Researcher: An arginine on one of the target's loops lies between a phenylalanine and a pair of aspartates from the binder. The target is a Streptomyces protein annotated as "mobile element transfer", possibly just one domain of it, and the binder is a nanobody.

Target sequence: MSTNTPWPEGVIARYPTRGGATVDVTPRPKYRVPDAHTGECRGCGKLAYSERSLDTWALRHADTCRTTPRPDRA

Starting nanobody: QVQLQESGGGLVQAGGSLRLSCAASGSISSINFIDWDRQAPGKQRELVATIGSGGNTYYADSVKGRFTISRDNAKNTVYLQMNSLKPEDTAVYYCNADVLRRGGRYYDYWGQGTQVTVSS

Computed backbone of the complex, before any changes:
């Protein structure tokens, strides 16, 4: 990453996808589930949730997802 | 500050449907993820469904194909449509909002819960 743009707030890991987007991982600590995380693909929009790690899911999804990043639009 | 209030719970026969609402006192457009969780007596609270700010959804395997989460940002409300209800769905249902702010702080907001009871 060579830009001055910070990571989206709350994201602790970003996995580049084949389509040029990222899978973003965000902690979701909750009562009695302190290690929960949500993963979101910024290409295809797929969400995942785990009470542990999402690293394996995120790597697998990133390796197969070819959807290009969608520009923000109304 | 965001306050959440669940409603729409009740007693329903197996196979029936209910729609839960989670009304927010503030804007939900800045909230990254909103969840429905549930807790049955004597069990741990479990995630049921998640909706992201872009409308993408996640469902626990136990409810896939039967429950649908949705959000209406104009009404500051998140819904859980529950179809084909089973006695195993009996629980208190909670909505939870995870608000991310600049500076890295995490806030989560919980409602008080709404009881869903599914009779056989």
């Amino acid at each position: 990453m060579s830009t001055n743009t910070p990571w989206p707030e709350g994201v602790i890991a970003r996995y580049p996808t084949r389509g040029g987007a990222t899978v973003d991982v965000t902690p979701r600590p909750k009562y009695r589930v302190p290690d929960a995380h949500t993963g979101e693909c910024r290409g295809c929009g797929k969400l995942a949730y785990s009470e542990r790690s999402l690293d394996t899911w995120a790597l697998r999804h990133a390796d197969t997802c070819r959807t290009t990043p969608r520009p923000d639009r109304a | 500050q965001v306050q959440l209030q669940e409603s729409g719970g009740g007693l329903v026969q197996a196979g029936g449907s209910l729609r839960l609402s989670c009304a927010a006192s503030g804007s939900i457009s800045s909230i990254n993820f909103i969840d429905w969780d549930r807790q049955a007596p004597g069990k741990q609270r479990e995630l049921v469904a998640t909706i992201g700010s872009g409308g993408n959804t996640y469902y626990a395997d136990s409810v896939k194909g039967r429950f649908t989460i949705s959000r209406d940002n104009a009404k500051n409300t998140v819904y859980l449509q529950m179809n084909s209800l089973k006695p195993e769905d009996t629980a208190v249902y909670y909505c939870n909002a995870d608000v991310l702010r600049r500076g890295g702080r995490y806030y989560d907001y919980w409602g008080q819960g709404t009881q869903v009871t599914v009779s056989s």

How do they meet?

Modeller: All structures and binding effects here come from computer prediction, not measurement. Numbering runs sequentially along each chain, without an antibody scheme.

That arginine is target Arg28. It forms salt bridges with binder Asp35 and Asp98, while binder Phe33 rests against it and target Thr26 and Thr38. Target Lys30 pairs with binder Asp35 and Asp37 and touches Trp110. In CDR2, binder Asn56 and Tyr58 lie along the target strand bearing Leu47, Ala48 and Tyr49. CDR3 reaches target Glu9 and Pro27.

Researcher: Suppose the first trial swaps in F33Y and Y58A. Is that an upgrade for binding?

Modeller: No, a large predicted downgrade. Binder Phe33 in CDR1 gains only a hydroxyl, but Tyr58 loses the whole ring that covers target Leu47, Ala48 and Tyr49. No reliable pose emerges, and this pair alone cannot tell us which mutation is responsible.

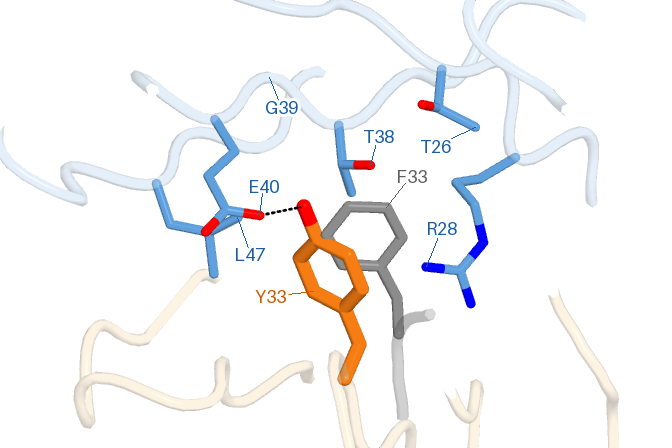
F33Y near target Thr26, Arg28, Thr38 and Glu40, with the old side chain gray, the new one orange and target residues blue. Only one of the repeated predictions is pictured each time, with dashes for its possible hydrogen bonds; the text goes by what most predictions agree on, which may be fewer bonds.

Researcher: Choose one label for N56D with T57N: beneficial, detrimental or neutral.

Modeller: Strongly detrimental, by prediction. Binder Asn56 hydrogen-bonds to target Glu40 and the backbone of Gly45, whereas Thr57 only grazes target Leu47. The variant's placement is uncertain, but aspartate plausibly removes a hydrogen-bond donor and sets a negative charge against the glutamate.

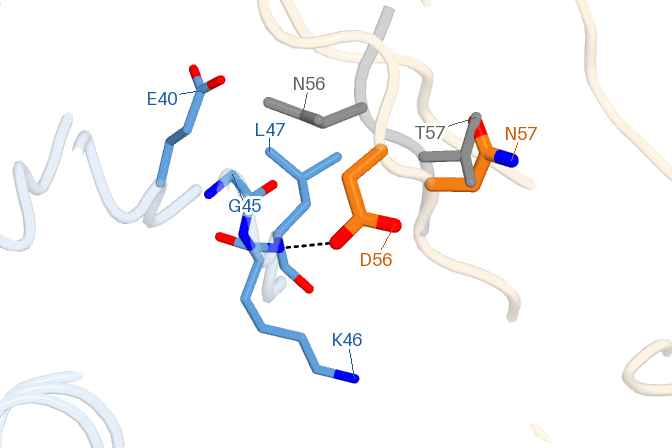
N56D and T57N near target Glu40, Gly45 and Leu47.

Researcher: How does Y58M with R102S stack up against the best design so far?

Modeller: Far behind the starting design in predicted binding, with no dependable pose. Binder Arg102 in CDR3 hardly reaches target Glu9, so Tyr58 has more contact to lose. Methionine is hydrophobic, but its flexible chain may be a poor substitute for a flat ring on the target strand.

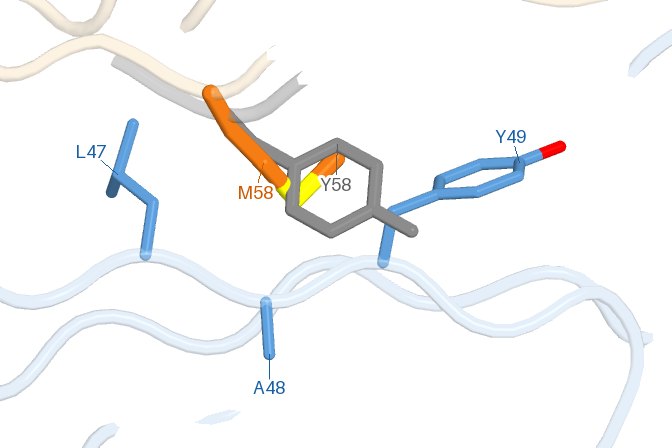
Y58M beside target Leu47, Ala48 and Tyr49.

Researcher: Should I51L with Y106I be avoided?

Modeller: Not necessarily; the pair is predicted to be neutral and isn't kept. Binder Ile51 skims target Leu47, and Tyr106 rests on target Pro27. Neither replacement holds a consistent contact, which suggests that the CDR3 ring is dispensable.

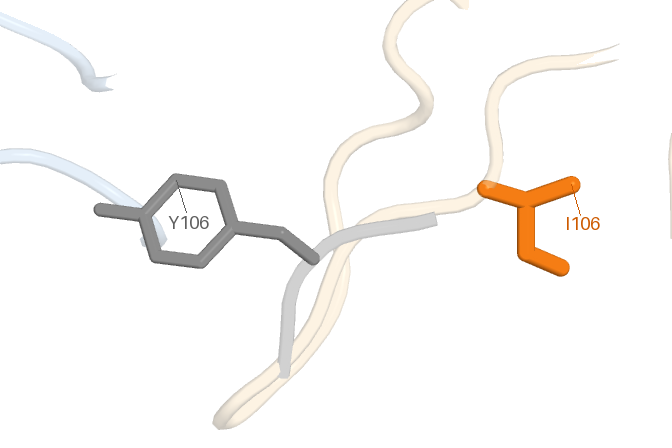
Y106I, with the old binder laid onto the new pose and no target residue close enough to draw.

Researcher: Would F33E with G103N be an upgrade?

Modeller: No, a steep downgrade in the prediction, which finds no convincing pose. Glutamate at binder position 33 might seem to suit target Arg28, but it gives up the aromatic face and brings a charge near target Glu40. The other mutation could also disturb the backbone hydrogen bond from binder Gly103 to target Glu9.

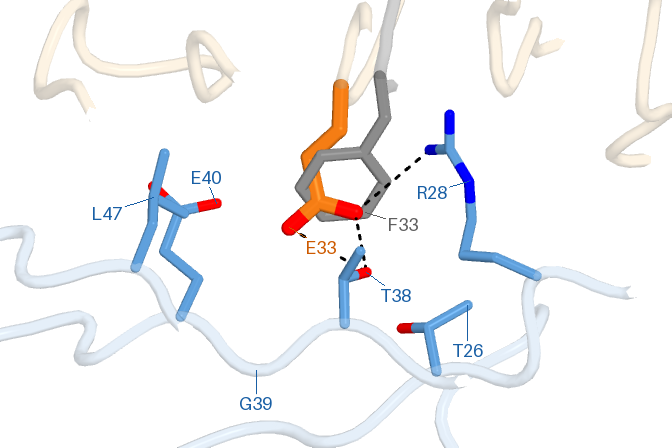
F33E among target Thr26, Arg28, Thr38 and Glu40.

Researcher: What label fits R101K with G103P?

Modeller: Neutral, as modelled, so the starting design stays. Binder Arg101 loses its faint contact with target Glu9, and Pro103, which has no backbone NH, makes no lasting contact in place of glycine's hydrogen bond. That bond appears unnecessary, pointing to F33E as the likelier problem in the previous trial.

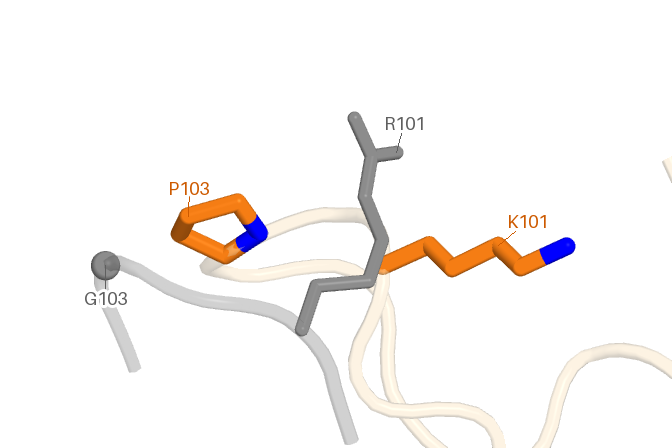
R101K and G103P, with the old binder laid onto the new pose and no target residue within drawing range.

Researcher: Where does F33W with I51L stand?

Modeller: Far behind on predicted binding, and without a trustworthy pose. I51L was part of a neutral pair earlier, so suspicion falls on the tryptophan. Its double ring may be too bulky for the space binder Phe33 fills against target Thr26, Arg28 and Thr38.

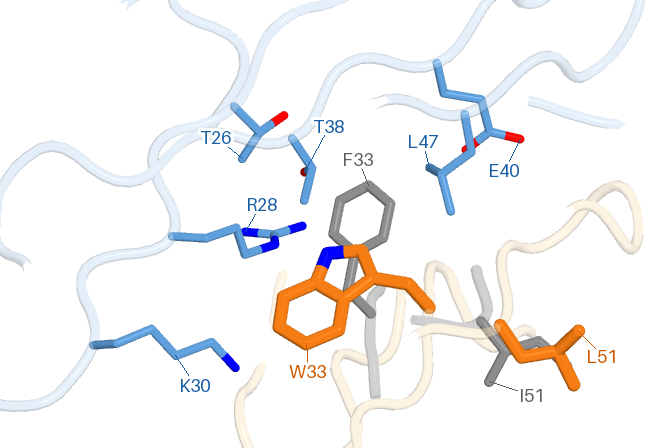
F33W and I51L near target Thr26, Arg28, Thr38 and Leu47.

Researcher: Should Y58Q with G104D be avoided?

Modeller: Yes, predicted binding drops sharply and the pose becomes uncertain. Glutamine lacks the broad surface that binder Tyr58 lays on the target strand. Meanwhile, replacing binder Gly104, which brushes target Glu9, could bring two acids together. Either might contribute.

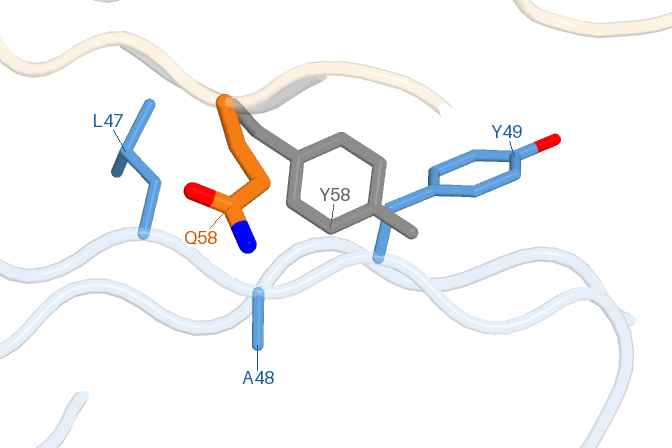
Y58Q by target Leu47, Ala48 and Tyr49, with the variant laid onto the earlier design's pose.

Researcher: Suppose D35E and G103D go in. Is that an upgrade?

Modeller: No, a large computed downgrade, with no settled pose. Binder Asp35 bridges both target Arg28 and Lys30. Glutamate keeps the charge, but its extra carbon may spoil that double pairing. An aspartate at binder position 103 could also repel target Glu9.

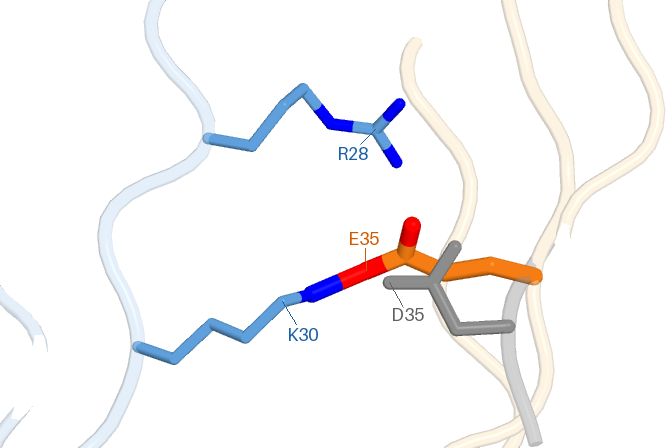
D35E next to target Arg28 and Lys30.

Researcher: Which label goes to F33Y with Y106L?

Modeller: Beneficial, by prediction, and this becomes the best design so far. Binder Tyr33 keeps the packing on target Thr26, Arg28 and Thr38, and now also touches and hydrogen-bonds to Glu40. Binder Leu106 gives up the contact with target Pro27 and finds no stable replacement. The added hydroxyl is the likelier source of the gain, which also makes Y58A the probable cause of the first trial's loss.

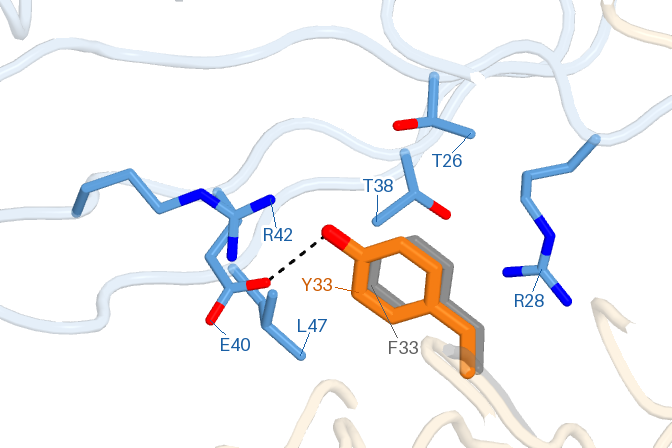
F33Y with target Thr26, Arg28, Thr38 and Glu40.

Researcher: How does adding D35T and Y58I compare with that design?

Modeller: It falls far behind in the prediction, and cannot be placed with confidence. Threonine at binder position 35 cannot form the salt bridges to target Arg28 and Lys30, and branched isoleucine is unlikely to cover the target strand as Tyr58 does. Two substantial contact points change at once.

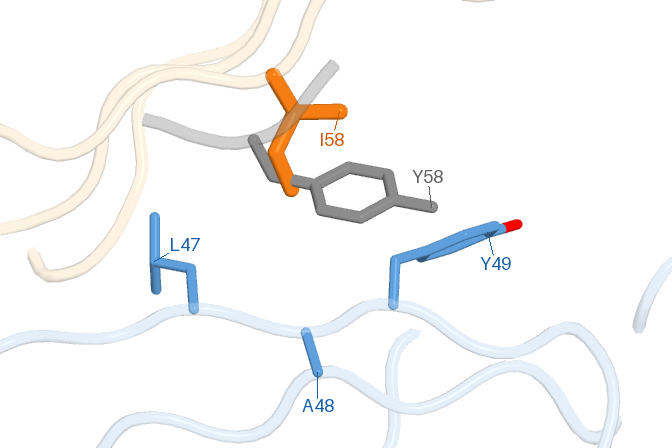
Y58I against target Leu47, Ala48 and Tyr49.

Researcher: Should G52R with D108E be avoided?

Modeller: Yes, modelled binding falls heavily, leaving no reliable pose. Binder Gly52 in CDR2 just reaches target Leu47, and Asp108 in CDR3 grazes target Pro29 and Lys30. Arginine could in principle pair with target Glu40, but there may be no room for it. The longer acid at 108 can't be cleared either.

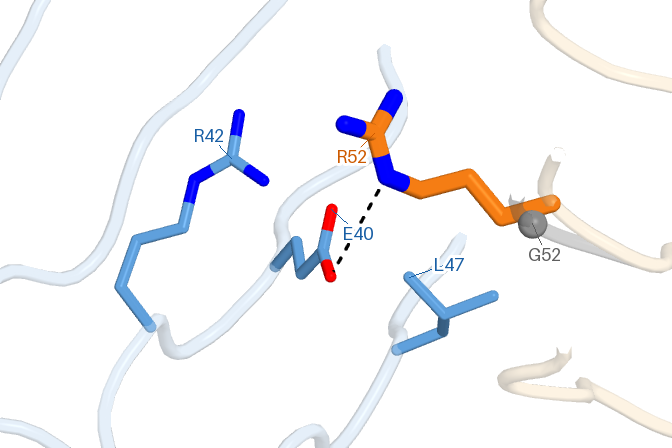
G52R near target Glu40, Arg42 and Leu47.

Researcher: Would G52S with D108N be an upgrade?

Modeller: Yes, a predicted upgrade, and both mutations are carried forward. Binder Ser52 adds a hydrogen bond to target Glu40, which already accepts them from binder Tyr33 and Asn56. A small hydroxyl seems to suit this spot. Binder Asn108 touches target Pro29 and Lys30 as lightly as the aspartate did, so the visible gain is at 52, though the effects aren't separated.

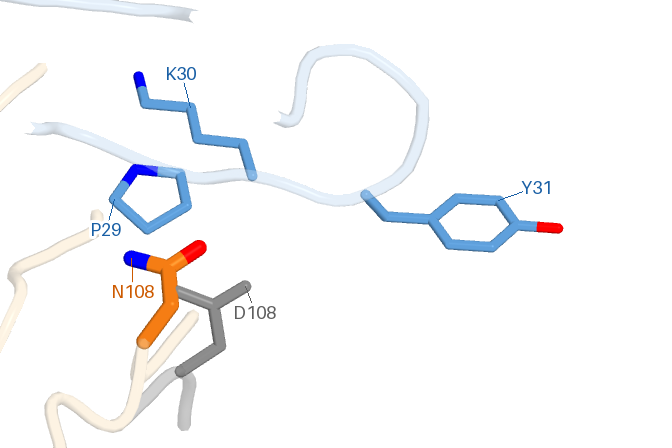
D108N near target Pro29, Lys30 and Tyr31.

Researcher: Pick a label for Y58H with D98G.

Modeller: Strongly detrimental in the prediction. Binder His58 still touches target Leu47 and Tyr49 and hydrogen-bonds to the Leu47 backbone, but loses Ala48. Binder Gly98 gives up the salt bridge to target Arg28. Elsewhere, binder Tyr33 loses its bond to target Glu40, and Asn56 its packing on target Leu47. New contacts from binder Ser52, Leu100 and Leu106 apparently don't compensate.

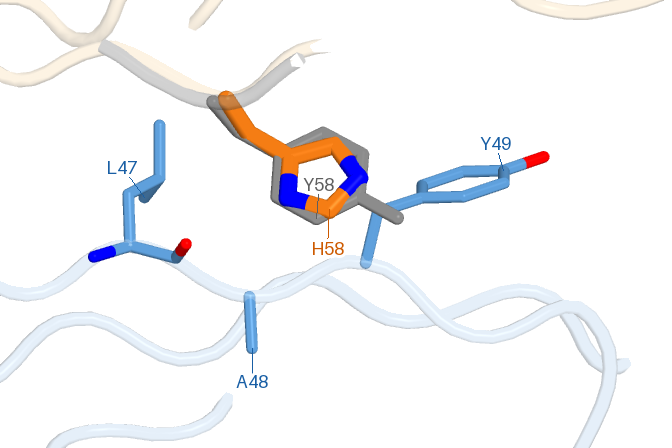
Y58H alongside target Leu47, Ala48 and Tyr49.

Researcher: How does S52D with T57L stack up?

Modeller: Far behind the best design so far in computed binding, with the pose in doubt. Binder Thr57 has little contact to lose, but aspartate replaces Ser52's hydrogen bond to target Glu40 with likely repulsion. That echoes N56D, although both trials also change position 57.

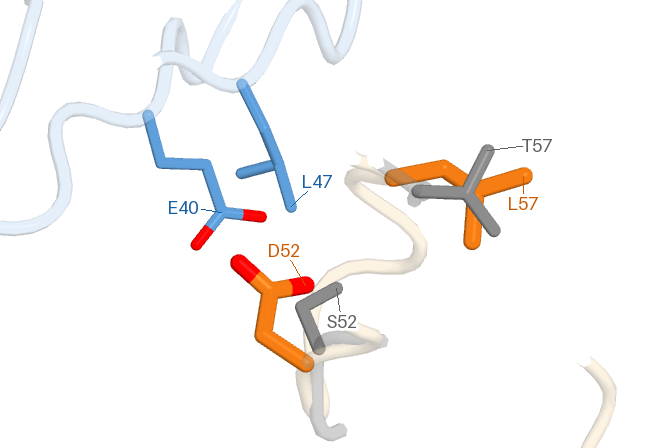
S52D and T57L by target Glu40 and Leu47, with the variant laid onto the earlier design's pose.

Researcher: Is T50R with N96W one to avoid?

Modeller: Yes, predicted binding plunges and no clear pose remains. Binder Thr50 lightly touches target Arg28 and Leu47, and Asn96 lightly touches target Lys30. Both replacements are much larger and may crowd the interface, while the arginine also adds positive charge beside a basic loop.

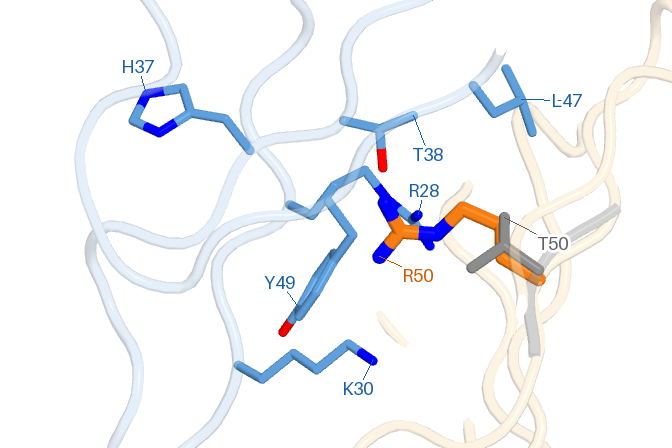
T50R near target Arg28, Lys30 and Leu47, with the variant laid onto the earlier design's pose.

Researcher: Suppose G54A and D98A are swapped in. An upgrade?

Modeller: Yes, a predicted upgrade, giving a new best design so far. Binder Ala54 now brushes target Glu40, where glycine had no regular contact, and Ala98 loses the salt bridge to target Arg28. Those contacts don't explain the gain. A small repositioning might, since binder Tyr33 gains a hydrogen bond to target Thr38, and Asn108 one to the backbone of target Pro29. The lost salt bridge alone therefore seems an unlikely cause of the drop with Y58H and D98G.

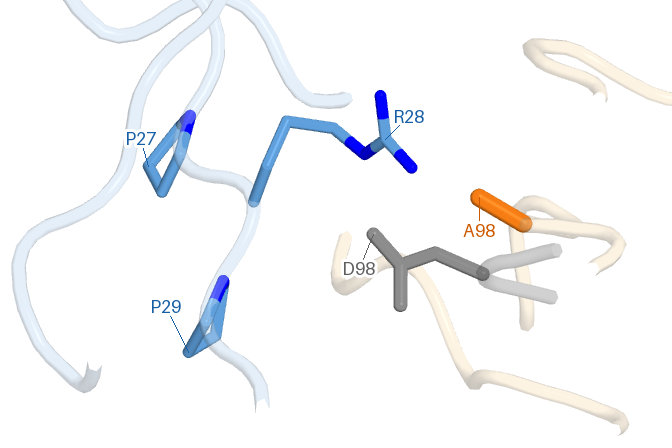
D98A beside target Pro27, Arg28 and Pro29.

Researcher: Beneficial, detrimental or neutral: Y33A with L106N?

Modeller: Detrimental, by a wide predicted margin. Binder Ala33 scarcely reaches target Arg28, losing the ring's packing and the hydrogen bonds to Thr38 and Glu40. Binder Leu106, which by now rests on target Thr26, becomes an asparagine touching Pro29. Binder Ala98 and Leu100 pick up contacts with target Arg28 and Gly10, respectively. Since position 106 has tolerated other changes, the missing tyrosine probably matters most.

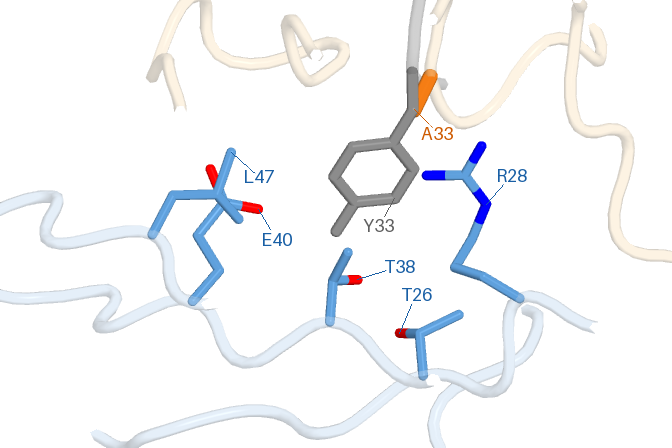
Y33A amid target Thr26, Arg28, Thr38 and Glu40.

Researcher: How does L100H with N108W compare with the best design so far?

Modeller: Behind it in predicted binding. Binder His100 extends leucine's contact with target Glu9 to Gly10 and Thr26. Binder Trp108 keeps the bond to the target Pro29 backbone and packs along Arg28, Pro29 and Lys30. Binder Asn32, Tyr33 and Thr50 gain contacts too. However, binder Tyr33 loses its bond to target Thr38, while Asn56 and Leu106 lose their packing on target Leu47 and Thr26. The larger rings may enlarge the contact area at the expense of the existing fit.

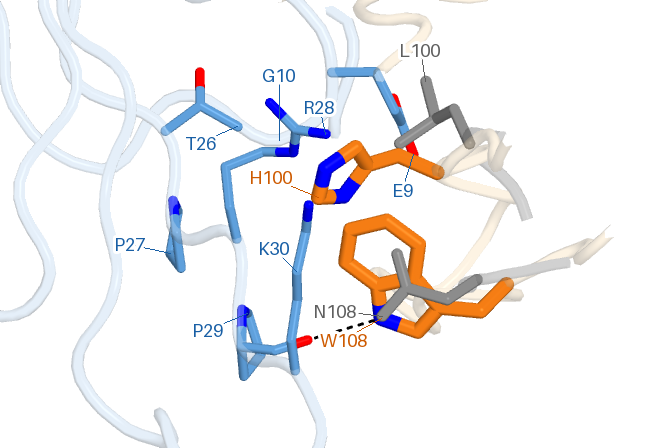
N108W and L100H near target Glu9, Gly10, Thr26, Arg28, Pro29 and Lys30.

Researcher: Which design comes out best overall?

Modeller: The one carrying F33Y, G52S, G54A, D98A, Y106L and D108N. Its predicted binding is far better than the starting nanobody's, and its interface is modelled with confidence.

Final sequence: QVQLQESGGGLVQAGGSLRLSCAASGSISSINYIDWDRQAPGKQRELVATISSAGNTYYADSVKGRFTISRDNAKNTVYLQMNSLKPEDTAVYYCNAAVLRRGGRLYNYWGQGTQVTVSS

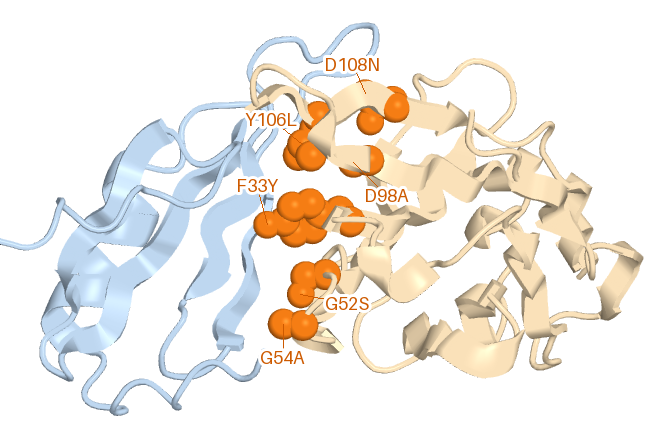
The whole final complex, with the target pale blue, the binder pale orange and side chains that differ from the start as orange spheres.

Researcher: What does this target want from a binder?

Modeller: Mutations always come in pairs here, so single-position preferences are inferences. The predictions favor tyrosine at binder position 33, with its ring on target Arg28 and its hydroxyl bonding to Thr38 and Glu40. They favor small neutral donors around that glutamate, namely binder Ser52 and Asn56. They also favor keeping binder Tyr58 across target Leu47, Ala48 and Tyr49, since every pair that replaces it fares far worse.

For the target's basic loop, the preferred arrangement retains binder Asp35 between Arg28 and Lys30. Binder Asp37 and Trp110 also meet Lys30, and the binder's own Leu47 meets target Tyr49, though none of these three is varied. CDR3 looks more forgiving, with alanine accepted at 98, leucine at 106 and asparagine at 108.

The predictions argue against acids near target Glu40, tryptophan or alanine at binder position 33, and bulky replacements at 50, 52 and 96. They favor preserving the packing and hydrogen bonds around Tyr33, Asn56 and Tyr58 over simply adding more contact.